A phenylalanine on a loop, flanked by a strand rich in threonine, is the landmark of this site on ribosome-binding factor A from an unclassified Elusimicrobiota bacterium. Around it lie helices carrying both acidic and basic side chains.

The target sequence is: MSELRAVRISDILRKKIFEIFTRYLRDDMGFTTITEIKLTPDMRCATVFYSVLGTEEDKKKTSKVLYEARPFINSQIGRTLHIKFPPVVRFEYDDTPERATKVLELLNQIEEEKLEHTPELPEEPRRNKKRSKKSKK

The starting design, an 83-residue minibinder, is: SMSKAEVTKRFKSLLEEMKADLKKPKIRELIEMFFLAHENGVLTDDKDLQDMTFLIEAYTYAAYMGDEDGQEKALNEIEDILN

Predicted starting complex, target first:
Amino acid sequence: MSELRAVRISDILRKKIFEIFTRYLRDDMGFTTITEIKLTPDMRCATVFYSVLGTEEDKKKTSKVLYEARPFINSQIGRTLHIKFPPVVRFEYDDTPERATKVLELLNQIEEEKLEHTPELPEEPRRNKKRSKKSKK
Amino acid sequence: SMSKAEVTKRFKSLLEEMKADLKKPKIRELIEMFFLAHENGVLTDDKDLQDMTFLIEAYTYAAYMGDEDGQEKALNEIEDILN
Repeated sequence: MSELRAVRISDILRKKIFEIFTRYLRDDMGFTTITEIKLTPDMRCATVFYSVLGTEEDKKKTSKVLYEARPFINSQIGRTLHIKFPPVVRFEYDDTPERATKVLELLNQIEEEKLEHTPELPEEPRRNKKRSKKSKK
Repeated sequence: SMSKAEVTKRFKSLLEEMKADLKKPKIRELIEMFFLAHENGVLTDDKDLQDMTFLIEAYTYAAYMGDEDGQEKALNEIEDILN
């Protein structure tokens, strides 16, 4: 029996899960990327973090497909790993790429504003704001 | 939002950085750049989106296996999509 090292279990999981996505689930899912796989120290549970390109509808569709396919995915994992207690796979959505995209766009907008402006110019002219109004009337 | 040219330039810059040091894979940055490219209209064709998801996974697997030739091939194919 070949010896699987813990470092290689997550690599094998990643490859097999993506194969299942593309071969069996593709038409029922949005465009999906695996961002990370976290394996528990006892290697009994694997959490697959994923992101979906597109709309909220694409995300919901993908979430439902992954939930319904879990028994099939876990059966395939058991056949692939050939170990006594293969990890049970679970899926969790990762919104980091979407948030990072928004941060990158904001930072670029700030940088473009710096390139378009000289350092802050003094305002000229404006109402004498030291005139606090204590009018009568 | 960023222009298509700015996003394409940034994406290619990341690819060059990744090719320069294959032992430090930037998988999350690659995925983030993919999302940015789609959001800003650089990648909209379904075939391109499908190829990108495959190539990102091919790169990731090659990186985990220490297959530097596979890493570089995947990055070159990603760059070809952007051209």

All structures and outcomes here are computed predictions, untested by experiment. The binder's second helix lies across target Leu53 and Pro97, while its third runs from target Phe31 to Arg14. Each trial edits the baseline, meaning the best design so far.

In trial 1, once binder Glu32 goes to Gln, Leu49 to Val and Thr60 to Glu, the predicted interaction is badly undermined. The original residues touch target Pro97 and Ala100, Phe31 and Leu53, and Arg14, respectively. The variant cannot be placed reliably, so new contacts offer no explanation, and no single edit can be blamed.

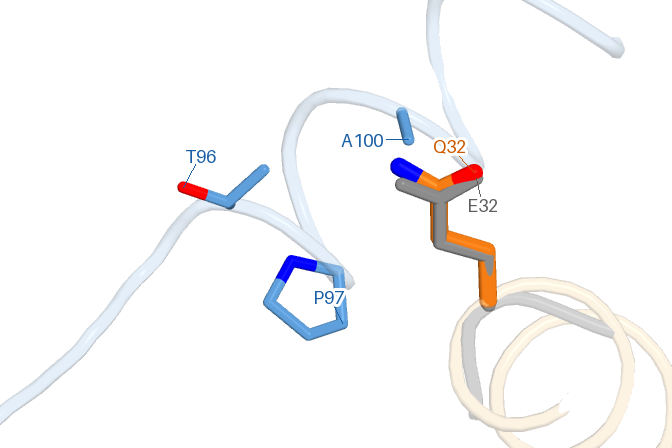
Glu32 to Gln laid onto the baseline pose by target Thr96, Pro97 and Ala100, with the old side chain gray, the new orange and the target blue. Only one of the repeated predictions is pictured each time, with dashes for its possible hydrogen bonds; the text goes by what most predictions agree on, which may be fewer bonds.

For trial 2, modeling suggests that with Glu32 to Phe the binder roughly retains its affinity. The ring keeps target Ala100 and trades Pro97 for Thr101 and Leu104, while binder Tyr64 loses target Arg14. These changes may offset each other, and the baseline stays.

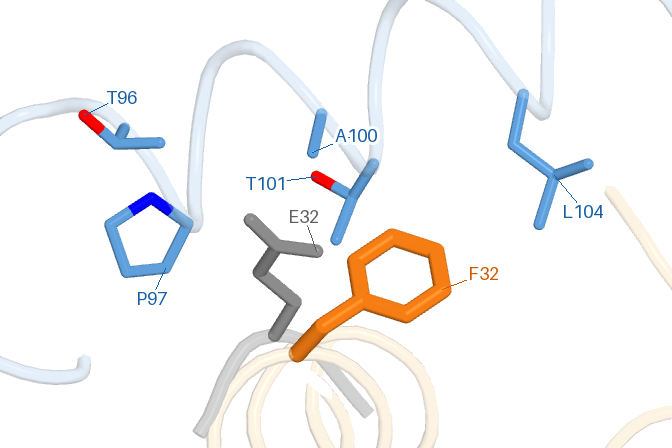
Glu32 to Phe beside target Pro97, Ala100, Thr101 and Leu104.

Trial 3's variant, with Phe34 to His, Phe35 to Asn and Tyr64 to Phe, falls far below the baseline in predicted binding. Binder Phe34 normally rests on target Thr33 and Leu53, and Phe35 nestles among Ser51, Val52, Leu53, Pro97 and Glu98. No dependable pose emerges. Polar replacements plausibly spoil this hydrophobic packing, though the edits are not separated.

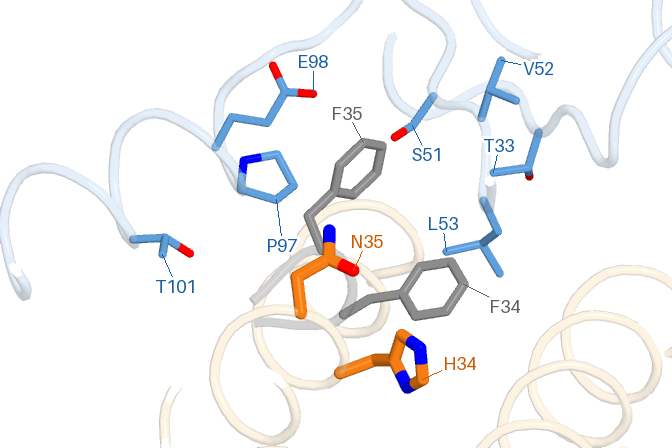
Phe35 to Asn and Phe34 to His near target Thr33, Val52, Leu53 and Pro97.

Trial 4 is Thr60 to Tyr: a predicted regression from the baseline. Threonine sits against target Arg14, whereas the tyrosine variant has no trustworthy placement. The ring may simply be too bulky there.

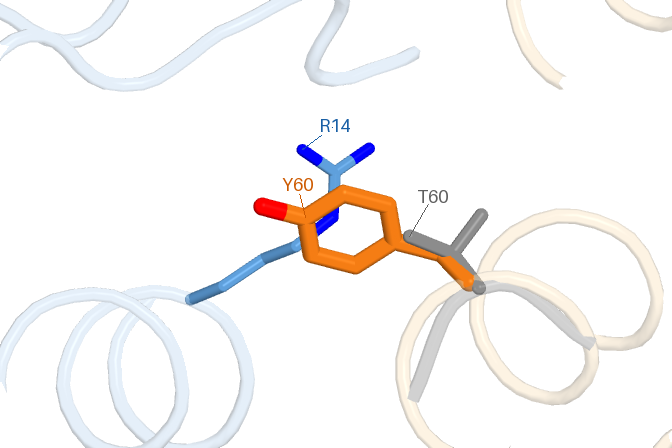
Thr60 to Tyr laid onto the baseline pose beside target Arg14.

Trial 5 evaluates Glu32 to Thr, and this binder is predicted to bind far more strongly. Threonine keeps target Ala100 and releases Pro97, while binder Glu39 gains a hydrogen bond to target Thr101. Since neutral phenylalanine brought no gain, removing the charge is probably not enough, and a compact side chain may let the helices settle together. The edit is carried forward.

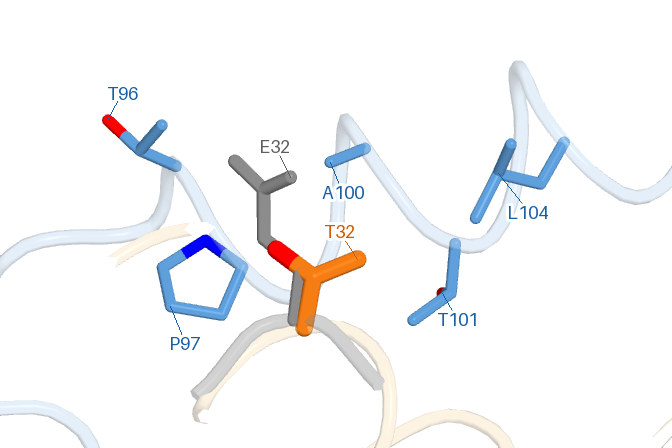
Glu32 to Thr facing target Pro97, Ala100 and Thr101.

Under trial 6's Arg10 to Asn, Gln50 to Val and Tyr64 to Arg, computed affinity holds about steady. The new arginine forms a salt bridge with target Asp11 and a hydrogen bond to target Ser10. However, binder positions 10 and 50 lose their hydrogen bonds to target Asn108 and Arg26, which may cancel any benefit. None of the edits is kept.

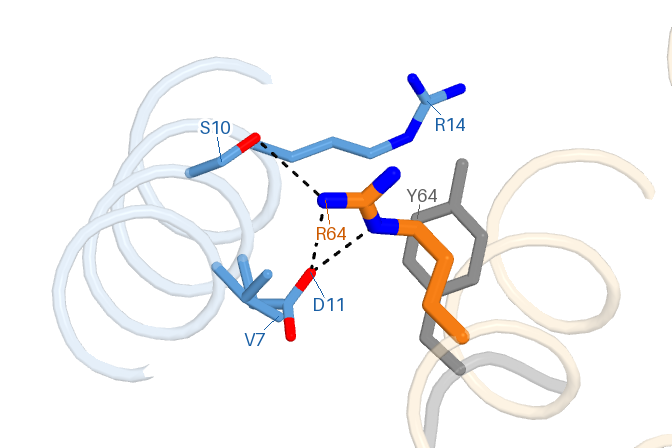
Tyr64 to Arg near target Ser10, Asp11 and Arg14.

Once binder Ile31 is changed to Phe in trial 7, the modeled interaction is greatly weakened. Isoleucine spans target Thr35 and Pro97, but the ring leaves Pro97 to lie on Thr33 and Thr35. Binder Phe34 also loses target Thr33, and binder Glu39 stops packing against Thr101, suggesting that the added bulk unsettles its neighbors.

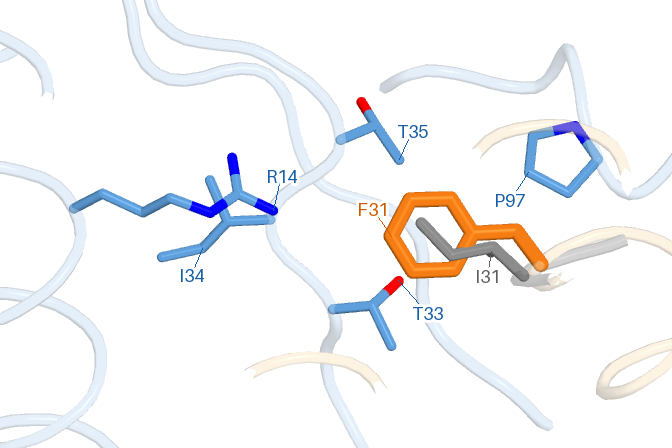
Binder Ile31 to Phe among target Thr33, Thr35 and Pro97.

In trial 8, modeling suggests that with binder Thr32 to Tyr, Phe35 to Met and Thr53 to Arg, much affinity is lost. The replaced residues contact target Ala100, the patch around Leu53 and Pro97, and Phe31, respectively. Two compact side chains grow while a well-packed ring disappears. Any of these could hurt, and without a credible pose the cause stays open.

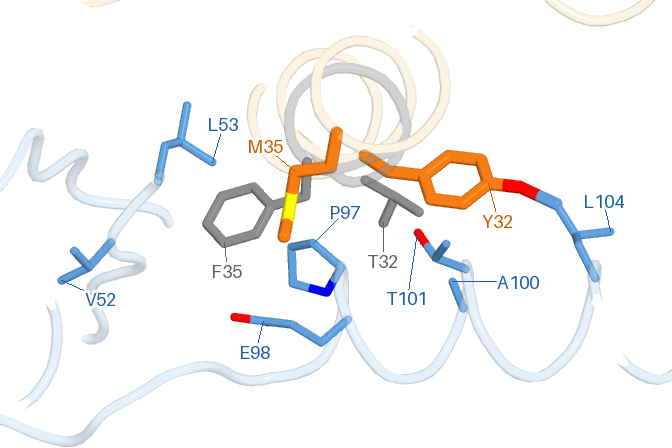
Binder Phe35 to Met and Thr32 to Tyr near target Leu53, Pro97 and Ala100.

The trial 9 variant, combining binder Thr32 to Tyr, Glu57 to Tyr and Tyr64 to Phe, is predicted to underperform the baseline by a wide margin. Tyr32 extends to target Thr101 and Leu104, and Phe64 adds target Phe18 and Ile37. Tyr57 gives up a salt bridge with target Arg14 and bonds to the backbone of target Thr32. Meanwhile, hydrogen bonds to target Thr101 and Glu105 vanish, as does binder Asp46's contact with target Phe31. The rings may find their new contacts at the expense of the overall fit.

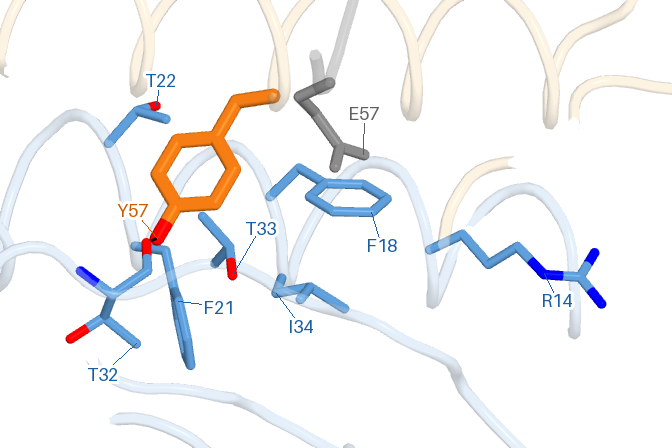
Glu57 to Tyr among target Arg14, Phe18, Thr22, Thr32 and Thr33.

Trial 10 is Tyr61 to Phe: essentially no change in predicted binding. Either ring leans on target Lys15, so the hydroxyl seems dispensable. The baseline keeps its tyrosine.

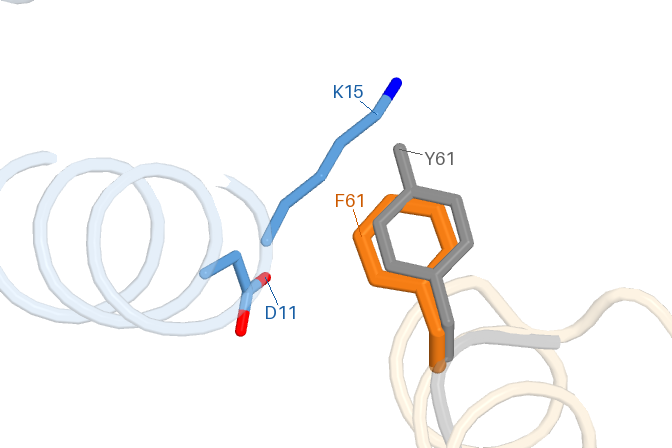
Tyr61 to Phe beside target Asp11 and Lys15.

Trial 11 evaluates Glu6 to Lys, Phe54 to Asp and Tyr64 to Met, giving a binder expected to bind more strongly. Where Glu6 only grazes target Asn108, lysine hydrogen-bonds to it and forms a salt bridge with Glu111. Position 54 exchanges packing on target Phe18 for a salt bridge with Arg26, and Met64 keeps target Arg14 while adding Asp11. Better charge matching is a likely reason, although the credit belongs to the set. All three edits enter the baseline.

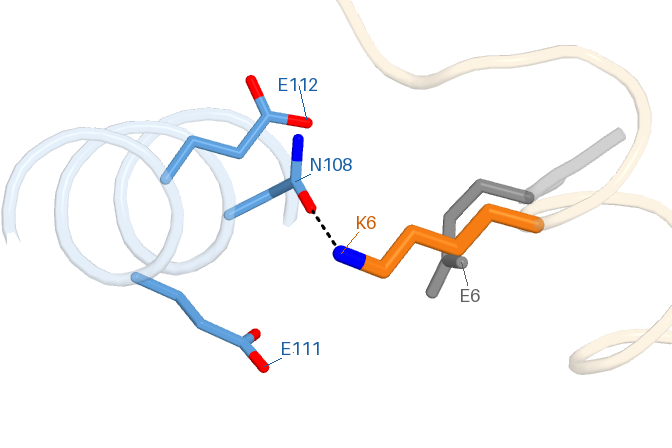
Glu6 to Lys near target Asn108, Glu111 and Glu112.

Under Glu39 to Asn in trial 12, predicted affinity stays about level. Glutamate only brushes target Glu105, and asparagine makes similarly faint contact with Thr101 and Glu105. The position looks peripheral, and the edit is not kept.

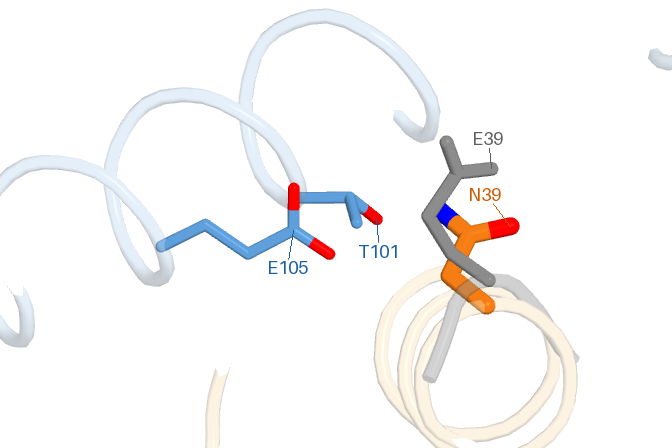
Glu39 to Asn beside target Thr101 and Glu105.

Once trial 13 changes Ser1 to Gly, Met2 to Gly and His38 to Asn, the computed interaction is severely undermined. Position 2 loses its packing on target Glu105 and Asn108, while Asn38 still reaches target Leu53 as histidine does. Binder Lys6 and Gln50 lose hydrogen bonds, and Leu49 leaves Leu53. Glycines may loosen the binder's N-terminus, but the edit at 38 could contribute too.

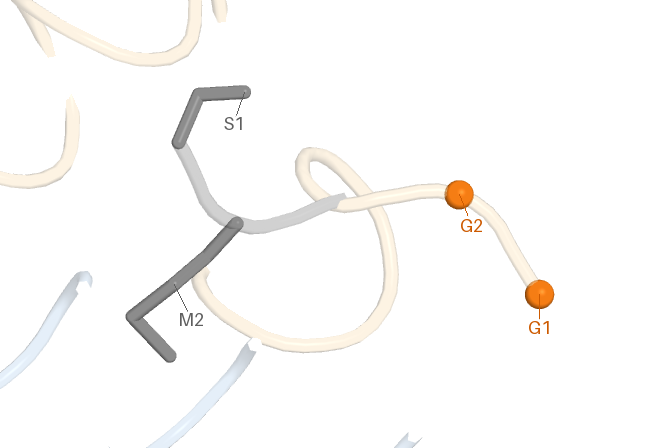
Met2 to Gly and Ser1 to Gly, with the old binder laid onto the new pose and no target residue close enough to draw.

For trial 14, modeling suggests that with Glu57 to Asn the binder gains affinity. Glutamate touches target Phe18 and pairs with Arg14. Asparagine instead lies against target Thr33 and hydrogen-bonds to the backbone of target Thr32 and Ile34. Its amide can both donate and accept hydrogen bonds, which suits an exposed strand edge and may outweigh the lost salt bridge. Binder Ile27 and Arg28 also pick up target Thr35. This becomes the baseline.

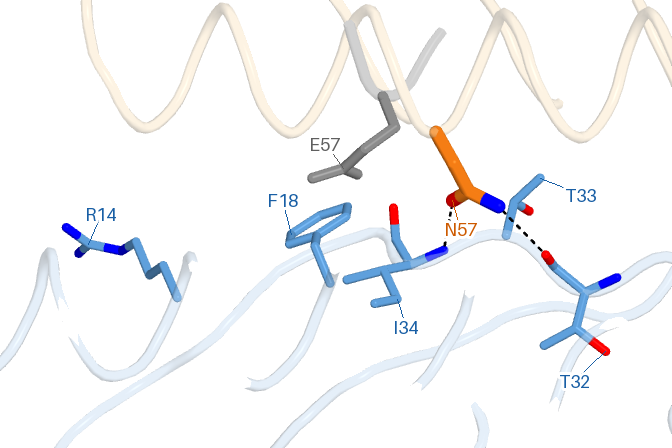
Glu57 to Asn among target Arg14, Phe18, Thr32, Thr33 and Ile34.

In trial 15, the Leu36 to Gln variant's predicted binding roughly parallels the baseline's. Packing on target Thr101 and Glu105 gives way to a hydrogen bond with Glu105. The binder's backbone also gains a bond to Glu105 and loses one to Thr101. It looks like an even trade, and leucine stays.

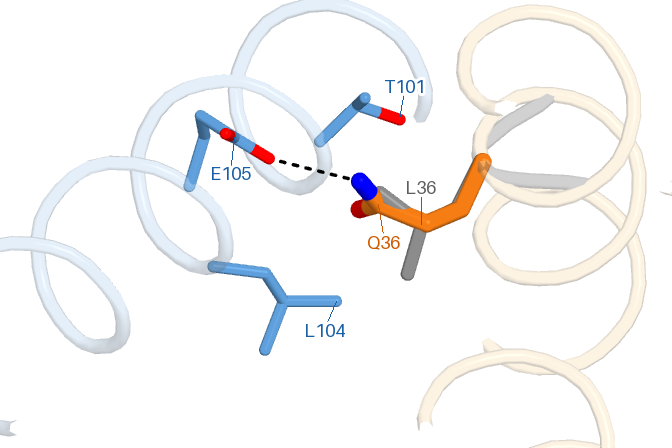
Leu36 to Gln beside target Thr101, Leu104 and Glu105.

Trial 16 is Arg28 to Lys: no appreciable change in modeled binding. Lysine preserves the packing on target Thr35 and Thr96 and the salt bridge with Asp94, but drops the one with Glu36. A single bridge may be enough here. Arginine is retained.

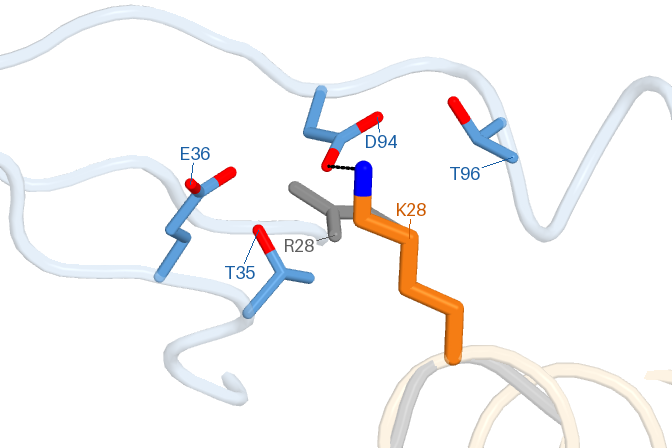
Arg28 to Lys among target Thr35, Glu36, Asp94 and Thr96.

The best design overall comes from trial 14 and is predicted to bind far better than the start, with a confidently modeled interface. It carries Glu6 to Lys, Glu32 to Thr, Phe54 to Asp, Glu57 to Asn and Tyr64 to Met.

Its sequence is: SMSKAKVTKRFKSLLEEMKADLKKPKIRELITMFFLAHENGVLTDDKDLQDMTDLINAYTYAAMMGDEDGQEKALNEIEDILN

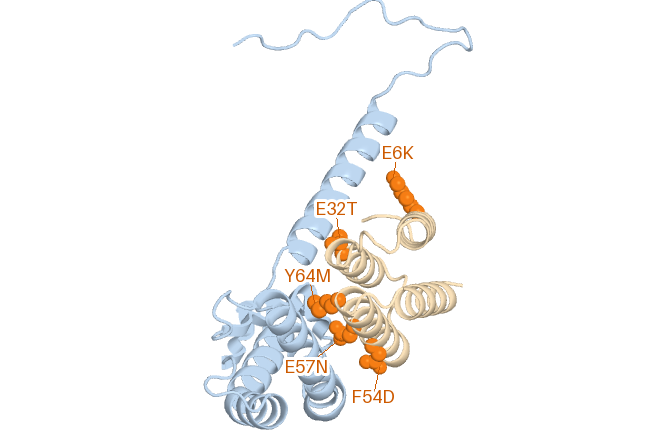
The final complex, with the target pale blue, the binder pale orange and side chains that differ from the start as orange spheres.

For this target, the predictions favor a hydrophobic center on the binder's second helix, with Ile31, Phe34 and Phe35 covering the surface around target Leu53 and Pro97, and a compact threonine at binder position 32 facing Ala100. On the third helix, Leu49 and Thr53 cover target Phe31, and a short amide at 57 suits the strand backbone. Around the rim, they favor complementary charges: a basic residue at 28 for target Asp94, plus Lys6 for target Glu111 and Asp54 for target Arg26, the last two supported only as a set with Met64.

The predictions argue against aromatic bulk at binder positions 31 and 60. Less directly, since the evidence comes from combined edits, they also discourage replacing the rings at 34 and 35 or stripping the side chain from Met2. Binder positions 36, 39 and 61 tolerate the modest substitutions tried, without a predicted gain.